# A minibinder against a Rhodospirillaceae protein-tyrosine-phosphatase

The starting design was a helical, 63-residue minibinder that laid its first two helices against a protein-tyrosine-phosphatase from a Rhodospirillaceae bacterium. All structures and outcomes here were computed, and no affinity was measured.

Target sequence: MTVGVLFVCTGNICRSPTAESVFRSLVHDAGLKKEISIESAGIHSYHVGEPPDTRAIQTALSRGYKMVGLSSRRVFERDFHLFDLIIAMDKSHLRHLKAMAPGDTYERVKLFLSFATGMQTSEVPDPYYNNSESFEEVLNLIEKGSIALLKEIQSEYL

Starting design: MTREEFKKEAQEYLQYVRKIAKEGEFTPSERNMGRYILDYEKKHKLMSEEDFKEAKKLLKLDF

Folding the sequences together gives this model.
């Protein structure tokens, strides 16, 4: 059986699709593509059907991460049953997702950077209203979080 | 999504904001999320002016 991982941010155009792309690259490099399935989604429907933000695409591509074919979708109740880990990019997503979660599926909701030790921050900031340096900083945090998440999955879920 | 479905989503968010405001204070990331959501909902006229003012007040946003 596969381990399902869903990355969630507000609109599914900046942070969560970047995390999906980075994590997919790590999973494939580790030889685990058949063991771990990966998607991303948004809390709200504002950008449903849209590709990721061009700035997120360019920043990720500059480090070799491809986001081709990704399209924004909303989180649905069924996701809490289909995914083993629902990864909130920041505390706003964490609280919102736990409030949405049916039954005790709320325990599947985790804060992304909580998997990483020694971090100066627990949240991946929203780069949407900011400049290109913000997208680089977000990507740095996503890489660190993704490395830690993969180690957790290999230790505790596989 | 239809316009009516977006309006329902906007009302769901307002109810969420009301609930959280009764329980305590919003974190900075929650206020930033609120700004993003309210900007969109105002621009697309998905909520009444009174509901918009209420949500801004509860989130302590000053735009």
């Amino acid at each position: 059986m596969t381990v399902g991982v869903l990355f969630v941010c507000t609109g599914n155009i900046c942070r969560s699709p970047t995390a999906e792309s980075v994590f997919r690259s790590l999973v494939h490099d580790a030889g685990l593509k058949k063991e771990i399935s990966i998607e991303s989604a948004g809390i709200h429907s504002y950008h449903v059907g849209e590709p990721p933000d061009t700035r997120a695409i360019q920043t990720a591509l500059s480090r070799g991460y491809k986001m081709v074919g990704l399209s924004s979708r909303r989180v649905f109740e069924r996701d809490f049953h289909l995914f083993d880990l629902i990864i909130a990019m920041d505390k706003s997503h964490l609280r919102h997702l736990k409030a949405m979660a049916p039954g005790d599926t709320y325990e599947r909701v985790k804060l992304f950077l909580s998997f990483a030790t020694g971090m100066q921050t627990s949240e991946v900031p929203d780069p949407y209203y900011n400049n290109s340096e913000s997208f680089e900083e977000v990507l740095n945090l996503i890489e660190k979080g993704s490395i830690a998440l993969l180690k957790e999955i290999q230790s505790e879920y596989l | 999504m239809t316009r009516e479905e977006f309006k329902k989503e906007a009302q769901e968010y307002l109810q969420y904001v009301r609930k959280i405001a009764k329980e305590g204070e919003f974190t900075p990331s929650e206020r930033n999320m609120g700004r993003y959501i309210l900007d969109y909902e105002k621009k697309h006229k998905l909520m009444s002016e009174e509901d918009f003012k209420e949500a801004k007040k509860l989130l302590k946003l000053d735009f």

Binder helix 1 ran from the target's H44, S45 and R74 across to its R95 and H96. Helix 2 lay against the target's T10, Y46, S92 and Y129. Each candidate was made from the working design, the best so far, and compared with it.

## The two contact helices

The first candidate combined Y13D and E25M. Binder Y13 had rested on target H44, while E25 grazed target R95. Where these mutations were made, predicted affinity slipped sharply, and no reliable binding pose emerged. Replacing an aromatic ring with a short, charged side chain may have been costly, but the mutations were not tested apart.

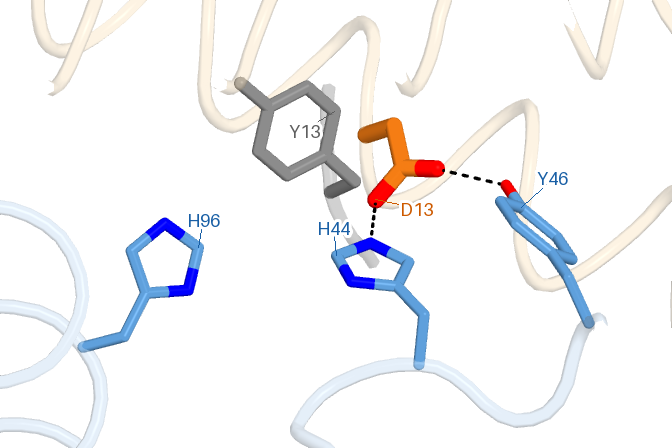
Y13D beside target H44, Y46 and H96, with the old side chain gray, the new one orange and target residues blue. Dashes in these pictures mark polar contacts in a single prediction; the text follows the consensus of the predictions, so the two can differ.

Next came F6H, E9Y, S29N and Y36V. F6 had brushed target S45, and E9 had hydrogen-bonded to target H44 and S45 and formed a salt bridge with R74. S29 had hydrogen-bonded to the target's S92 backbone and E123, while Y36 lay against target T10, Y128 and Y129 and bonded to H47. With these mutations, the binder was expected to bind far less avidly. It could not be placed with confidence, plausibly because several polar anchors changed at once.

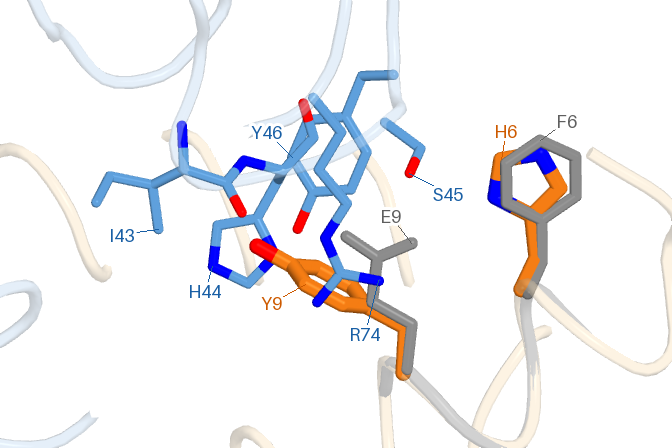
E9Y and F6H, laid onto the earlier design's pose, near target H44, S45, Y46 and R74.

F6L and E41Q changed the residue that brushed target S45 and one that hydrogen-bonded to target Y46. Predicted binding with this pair improved, and it became the working design. L6 lightly touched both target residues and Q41 kept the hydrogen bond, although binder D39 lost its bond to target Y129. A neutral amide evidently served beside the tyrosine, but the contacts did not explain the gain.

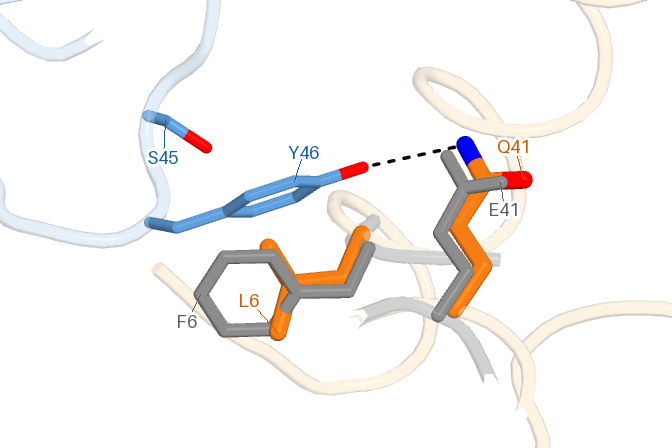
F6L and E41Q near target S45 and Y46.

Y16S was paired with R35Y. Y16 had hydrogen-bonded to the backbone of target H96 and packed against H96 and A99; R35 had no lasting partner. If both were introduced, the prediction ran, binding would weaken greatly. No dependable pose was found. Serine kept a hydroxyl but probably lacked the reach to stand in for tyrosine.

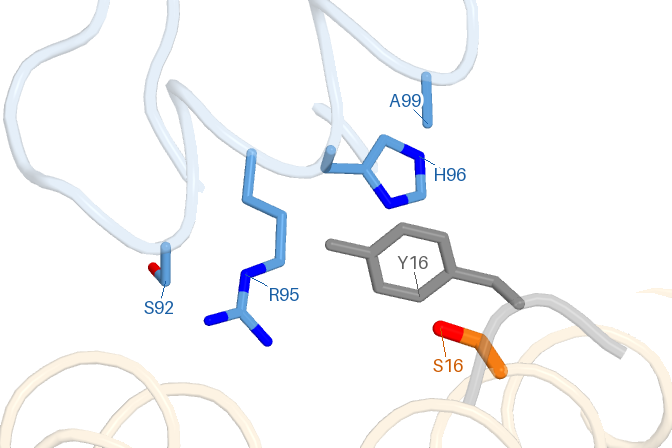
Y16S near target S92, R95, H96 and A99.

Y16M altered the same tyrosine, together with M33H, whose methionine had nestled against target T10 and S92. Where these were made, modelled affinity fell steeply, and the complex was too uncertain to interpret. Methionine could not supply a hydroxyl at 16, and a rigid, polar histidine may have fitted poorly at 33.

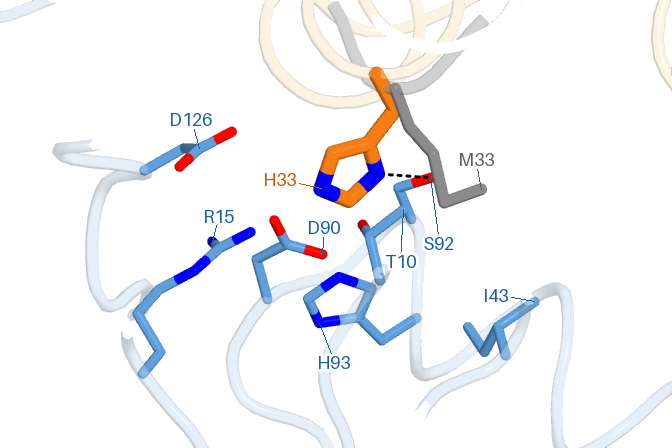
M33H among target T10, I43, D90, S92, H93 and D126.

Another candidate carried E25A, E30L, R35K and D39E. The backbone of E25 had hydrogen-bonded to target R95, and E30 had formed a salt bridge with that arginine while packing on it and target S92. R35 and D39 had no steady contacts. With this set, the models suggested much less avid binding. A25 kept the backbone bond and E39 grazed target Y129, but L30 barely reached its neighbors, and binder M33 shifted from target T10 to H96. Losing the charge at 30 was a likely cost, even though binder E23 picked up a salt bridge to R95.

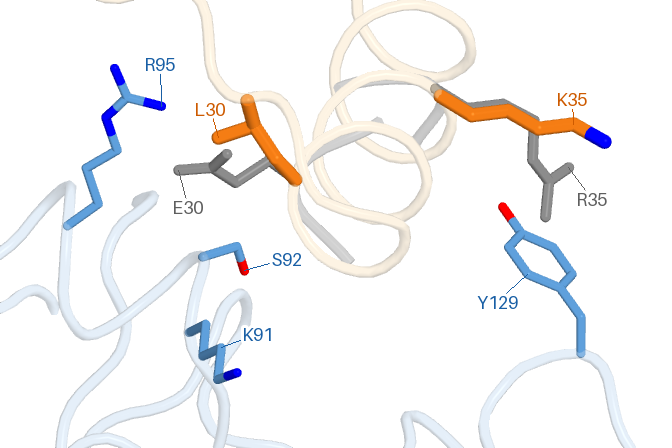
E30L and R35K with target K91, S92, R95 and Y129.

## Around the target's H44–H47 loop

E9S removed the glutamate that engaged target S45 and R74, while Q41E restored the original acid beside target Y46. Binding with these mutations was predicted to worsen greatly. E41 still hydrogen-bonded to Y46, but S9 only skimmed the target loop. Serine was probably too short to link S45 with R74, and it had no charge for the arginine. Undoing E41Q may also have contributed.

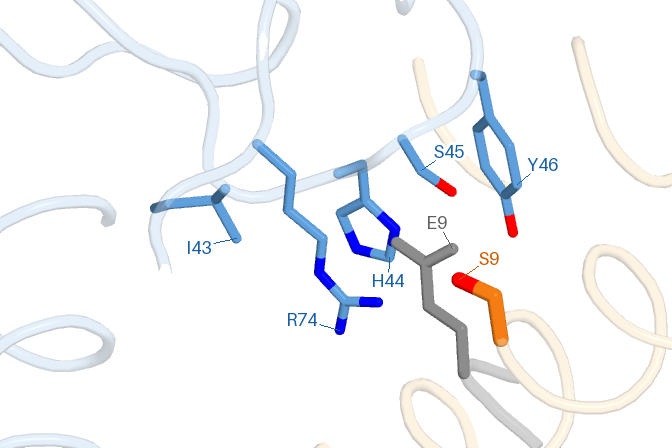
E9S near target H44, S45, Y46 and R74.

Y13F and Y40L replaced tyrosines that had packed on target H96 and Y46, respectively. With both introduced, binding was expected to weaken. F13 barely met H96, and although L40 packed on target Y46 and H47, binder I37 lost its contact with Y46. Leucine may have supported this aromatic patch less well, or the hydroxyl at 13 may have mattered.

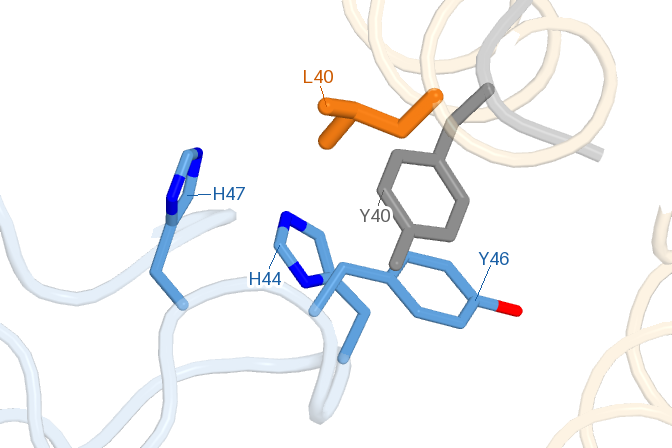
Y40L beside target H44, Y46 and H47.

E25P came with Y36E. E25 had bonded through its backbone to target R95; Y36 had packed on target T10, H44, Y128 and Y129 and hydrogen-bonded to H47. Where these mutations were made, predicted affinity climbed, and both entered the working design. P25 only grazed R95, and E36 gave up the tyrosine's contacts and sat near the like-charged target D126. These contacts did not account for the gain. Proline might have stiffened the binder's loop, but its effect was not isolated.

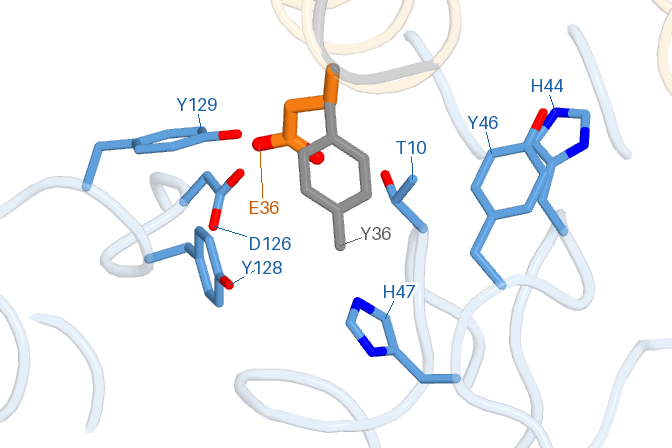
Y36E near target T10, H44, H47, D126, Y128 and Y129.

## The approaches to target R74 and H96

E12L and Y16H changed a salt-bridge partner of target R74 and the tyrosine against target H96 and A99. With this pair, the binder was predicted to bind far less avidly. L12 made no steady contact, and binder E9 stopped packing on R74. H16 still leaned on H96 but lacked the backbone hydrogen bond and the A99 contact, suggesting that a smaller ring did only part of tyrosine's job.

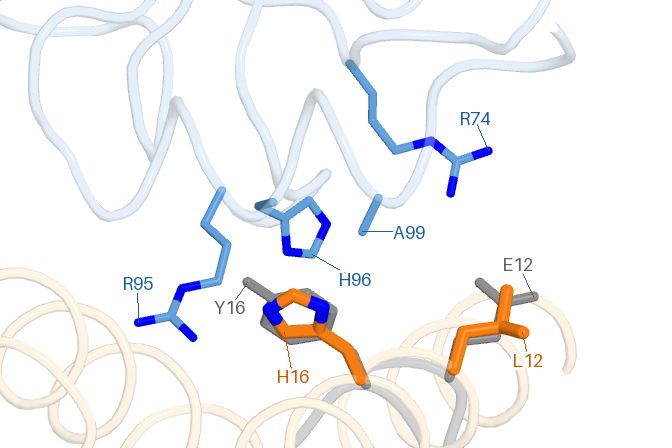
Y16H and E12L with target R74, R95, H96 and A99.

E9L and Y16L replaced the glutamate bonded to target H44, S45 and R74 and the tyrosine bonded to target H96. Computed binding with the two leucines worsened drastically, leaving no credible pose. Leucine side chains form neither hydrogen bonds nor salt bridges, so helix 1 probably lost its hold at both sites.

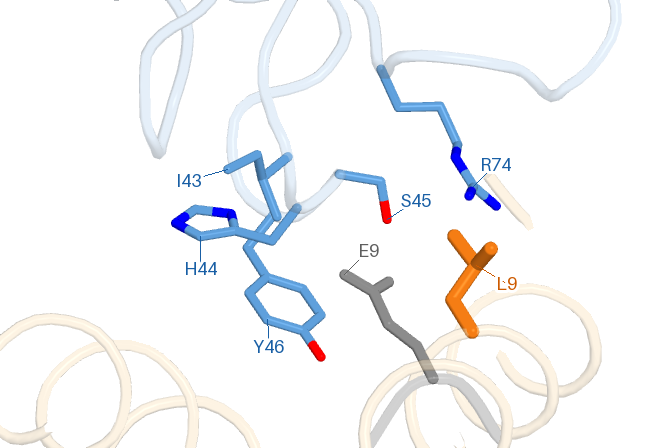
E9L near target H44, S45, Y46 and R74.

E12S was combined with I37V. E12 had paired with target R74, and I37 had packed on target H44 and Y46. If both were introduced, the models indicated, binding would become much weaker. S12 had no stable partner, V37 reached only H44, and binder Q41 lost its hydrogen bond to Y46. Both the missing charge and the missing methyl group may have loosened the fit.

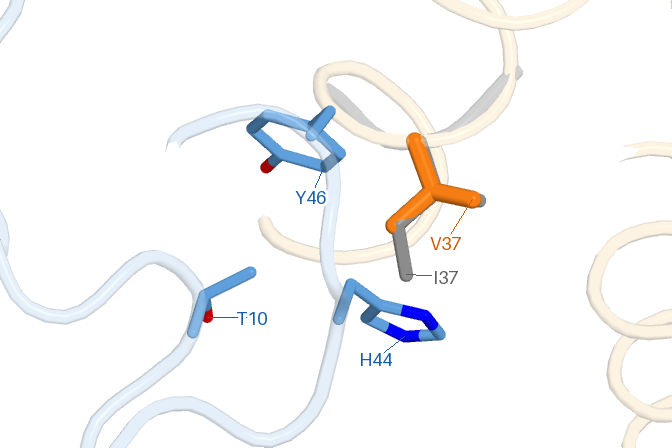
I37V beside target T10, H44 and Y46.

## The rim and the binder's other surfaces

K22E, T27I, D39E and K57E were made together. T27 had just touched target R95, and the others had no persistent target contacts. Where this set was made, predicted affinity rose, and all four mutations were carried forward. I27 packed on target K91, presumably along the lysine's hydrocarbon stem, and the longer E39 hydrogen-bonded to target Y129. E22 and E57 stayed out of contact, though the added negative charge may have suited the target's basic residues. No single mutation could be credited, and D39E had also appeared in a rejected candidate.

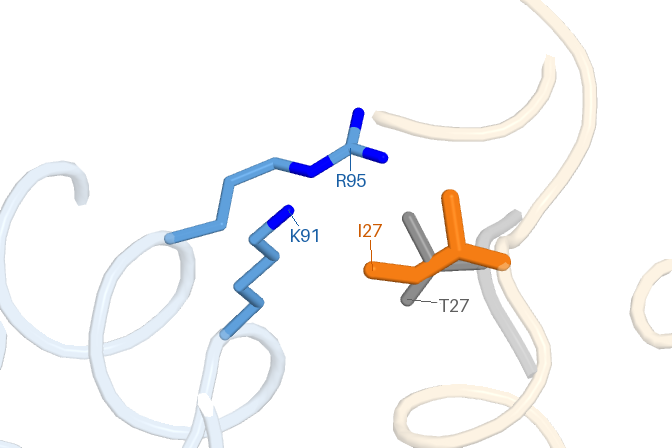
T27I near target K91 and R95.

R3K and K42E changed two residues with no steady hold on the target. With them, the binder was expected to bind less avidly. Neither new side chain engaged the target, so the contacts offered no explanation.

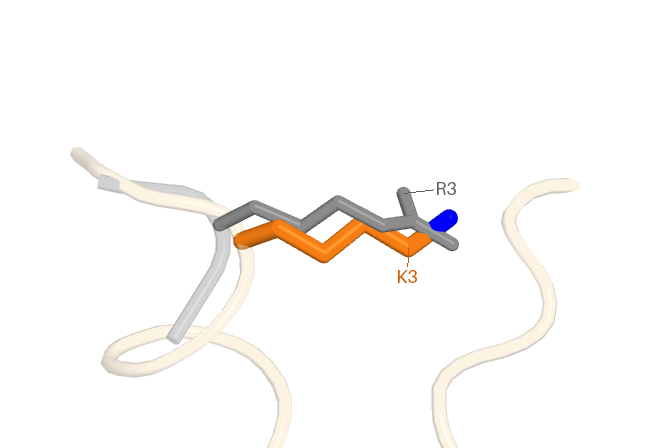
R3K, with no target residue close enough to be drawn.

R3K was then paired with F52L in helix 3, another position without a lasting target contact. Predicted binding with this pair worsened. Both positions remained clear of the interface. R3K was common to this loss and the previous one, but a smaller residue at 52 could also have disturbed the binder's own packing.

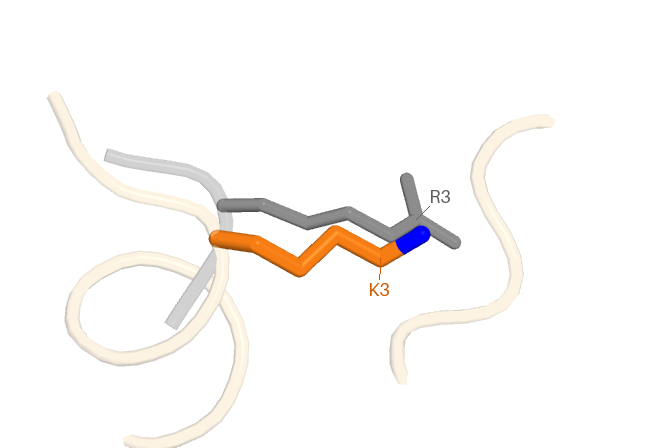
R3K, again with no target residue near enough to show.

Q15E and K42E likewise replaced residues with no stable target partner. If these were introduced, binding was predicted to weaken greatly. Neither glutamate made a steady contact, leaving the drop unexplained. Together with the earlier K42E candidate, it suggested that extra negative charge was not helpful everywhere.

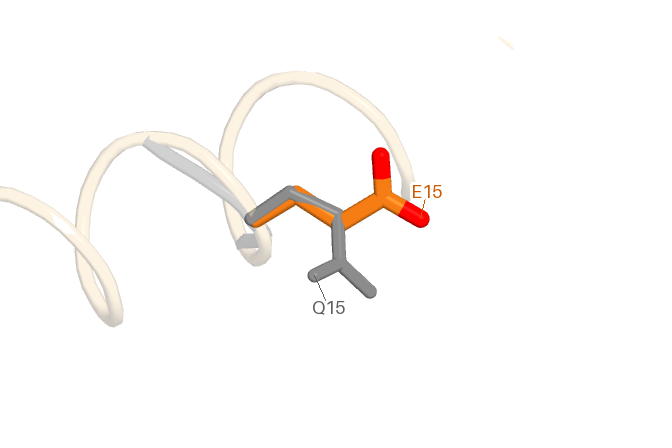
Q15E, with no target residue within drawing range.

## Around target S92 and R95

One candidate combined I20M, S29N, E36M and I37T. I20 had packed on target R95, and S29 had hydrogen-bonded to target S92 and E123. E36 had sat near target D126, and I37 against target H44 and Y46. Where these were made, modelled affinity dropped sharply, with no trustworthy pose. Asparagine may have crowded the serine's site, and threonine offered less nonpolar surface at 37.

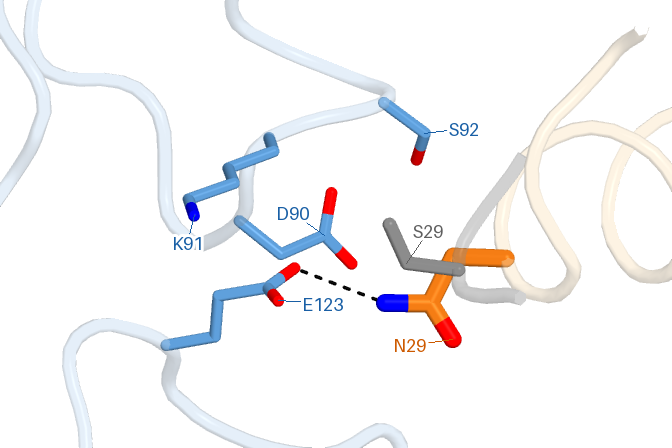
S29N among target D90, K91, S92 and E123.

E9L, Y16D, S29T and E30R changed the residues bonded to target S45 and R74, to H96, to S92 and E123, and to R95, respectively. With these mutations, the binder was predicted to bind far less avidly, and its placement was unresolved. Besides the changes to the other anchors, an arginine at 30 would probably have repelled target R95.

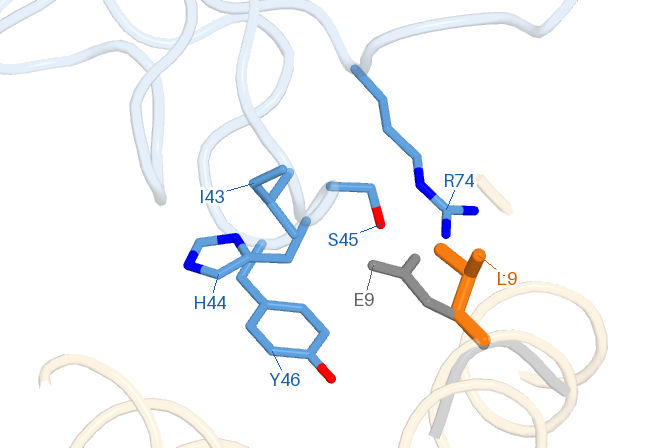
E9L, laid onto the earlier design's pose, near target H44, S45, Y46 and R74.

## What the target wants from a binder

The best design carried F6L, K22E, E25P, T27I, Y36E, D39E, E41Q and K57E. Its interface was modelled with confidence, and its predicted binding was far better than that of the starting design.

Final design: MTREELKKEAQEYLQYVRKIAEEGPFIPSERNMGREILEYQKKHKLMSEEDFKEAKELLKLDF

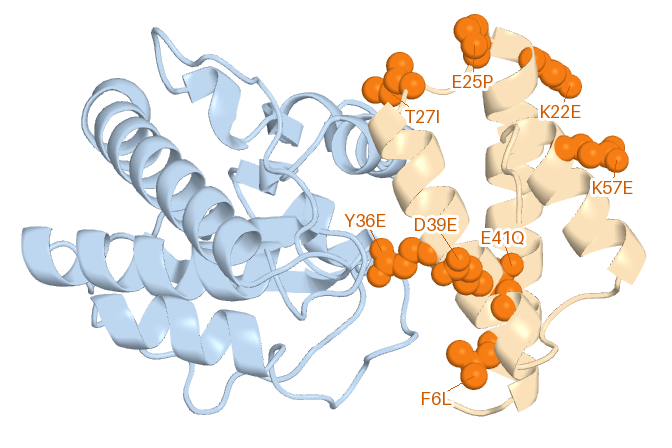
The final complex, with the target pale blue, the binder pale orange and side chains that differ from the start shown as orange spheres.

Every candidate carried several mutations, so preferences at single positions remained inferences. The predictions favored glutamates facing the target's arginines: binder E9 and E12 at R74, with E9 also hydrogen-bonding to S45, and binder E30 at R95, joined by E23. They favored tyrosine at 16, long enough to pack on target H96 and A99 while bonding to the backbone, and a small serine at 29 between target S92 and E123.

Packing came from binder M33 against target T10, I43 and S92, from I37 and Y40 at the target's H44–Y46 patch, and from I20 and I27 along target R95 and K91. At the edges, binder Q41 and E39 hydrogen-bonded to target Y46 and Y129. The large ring at 36 was dispensable, at least alongside P25.

The predictions argued against removing or reversing the charges at 9, 12 and 30, replacing Y16 or S29, and shrinking I37 or Y40. They also advised caution with R3K and K42E, which accompanied weaker predicted binding despite making no steady contact with the target.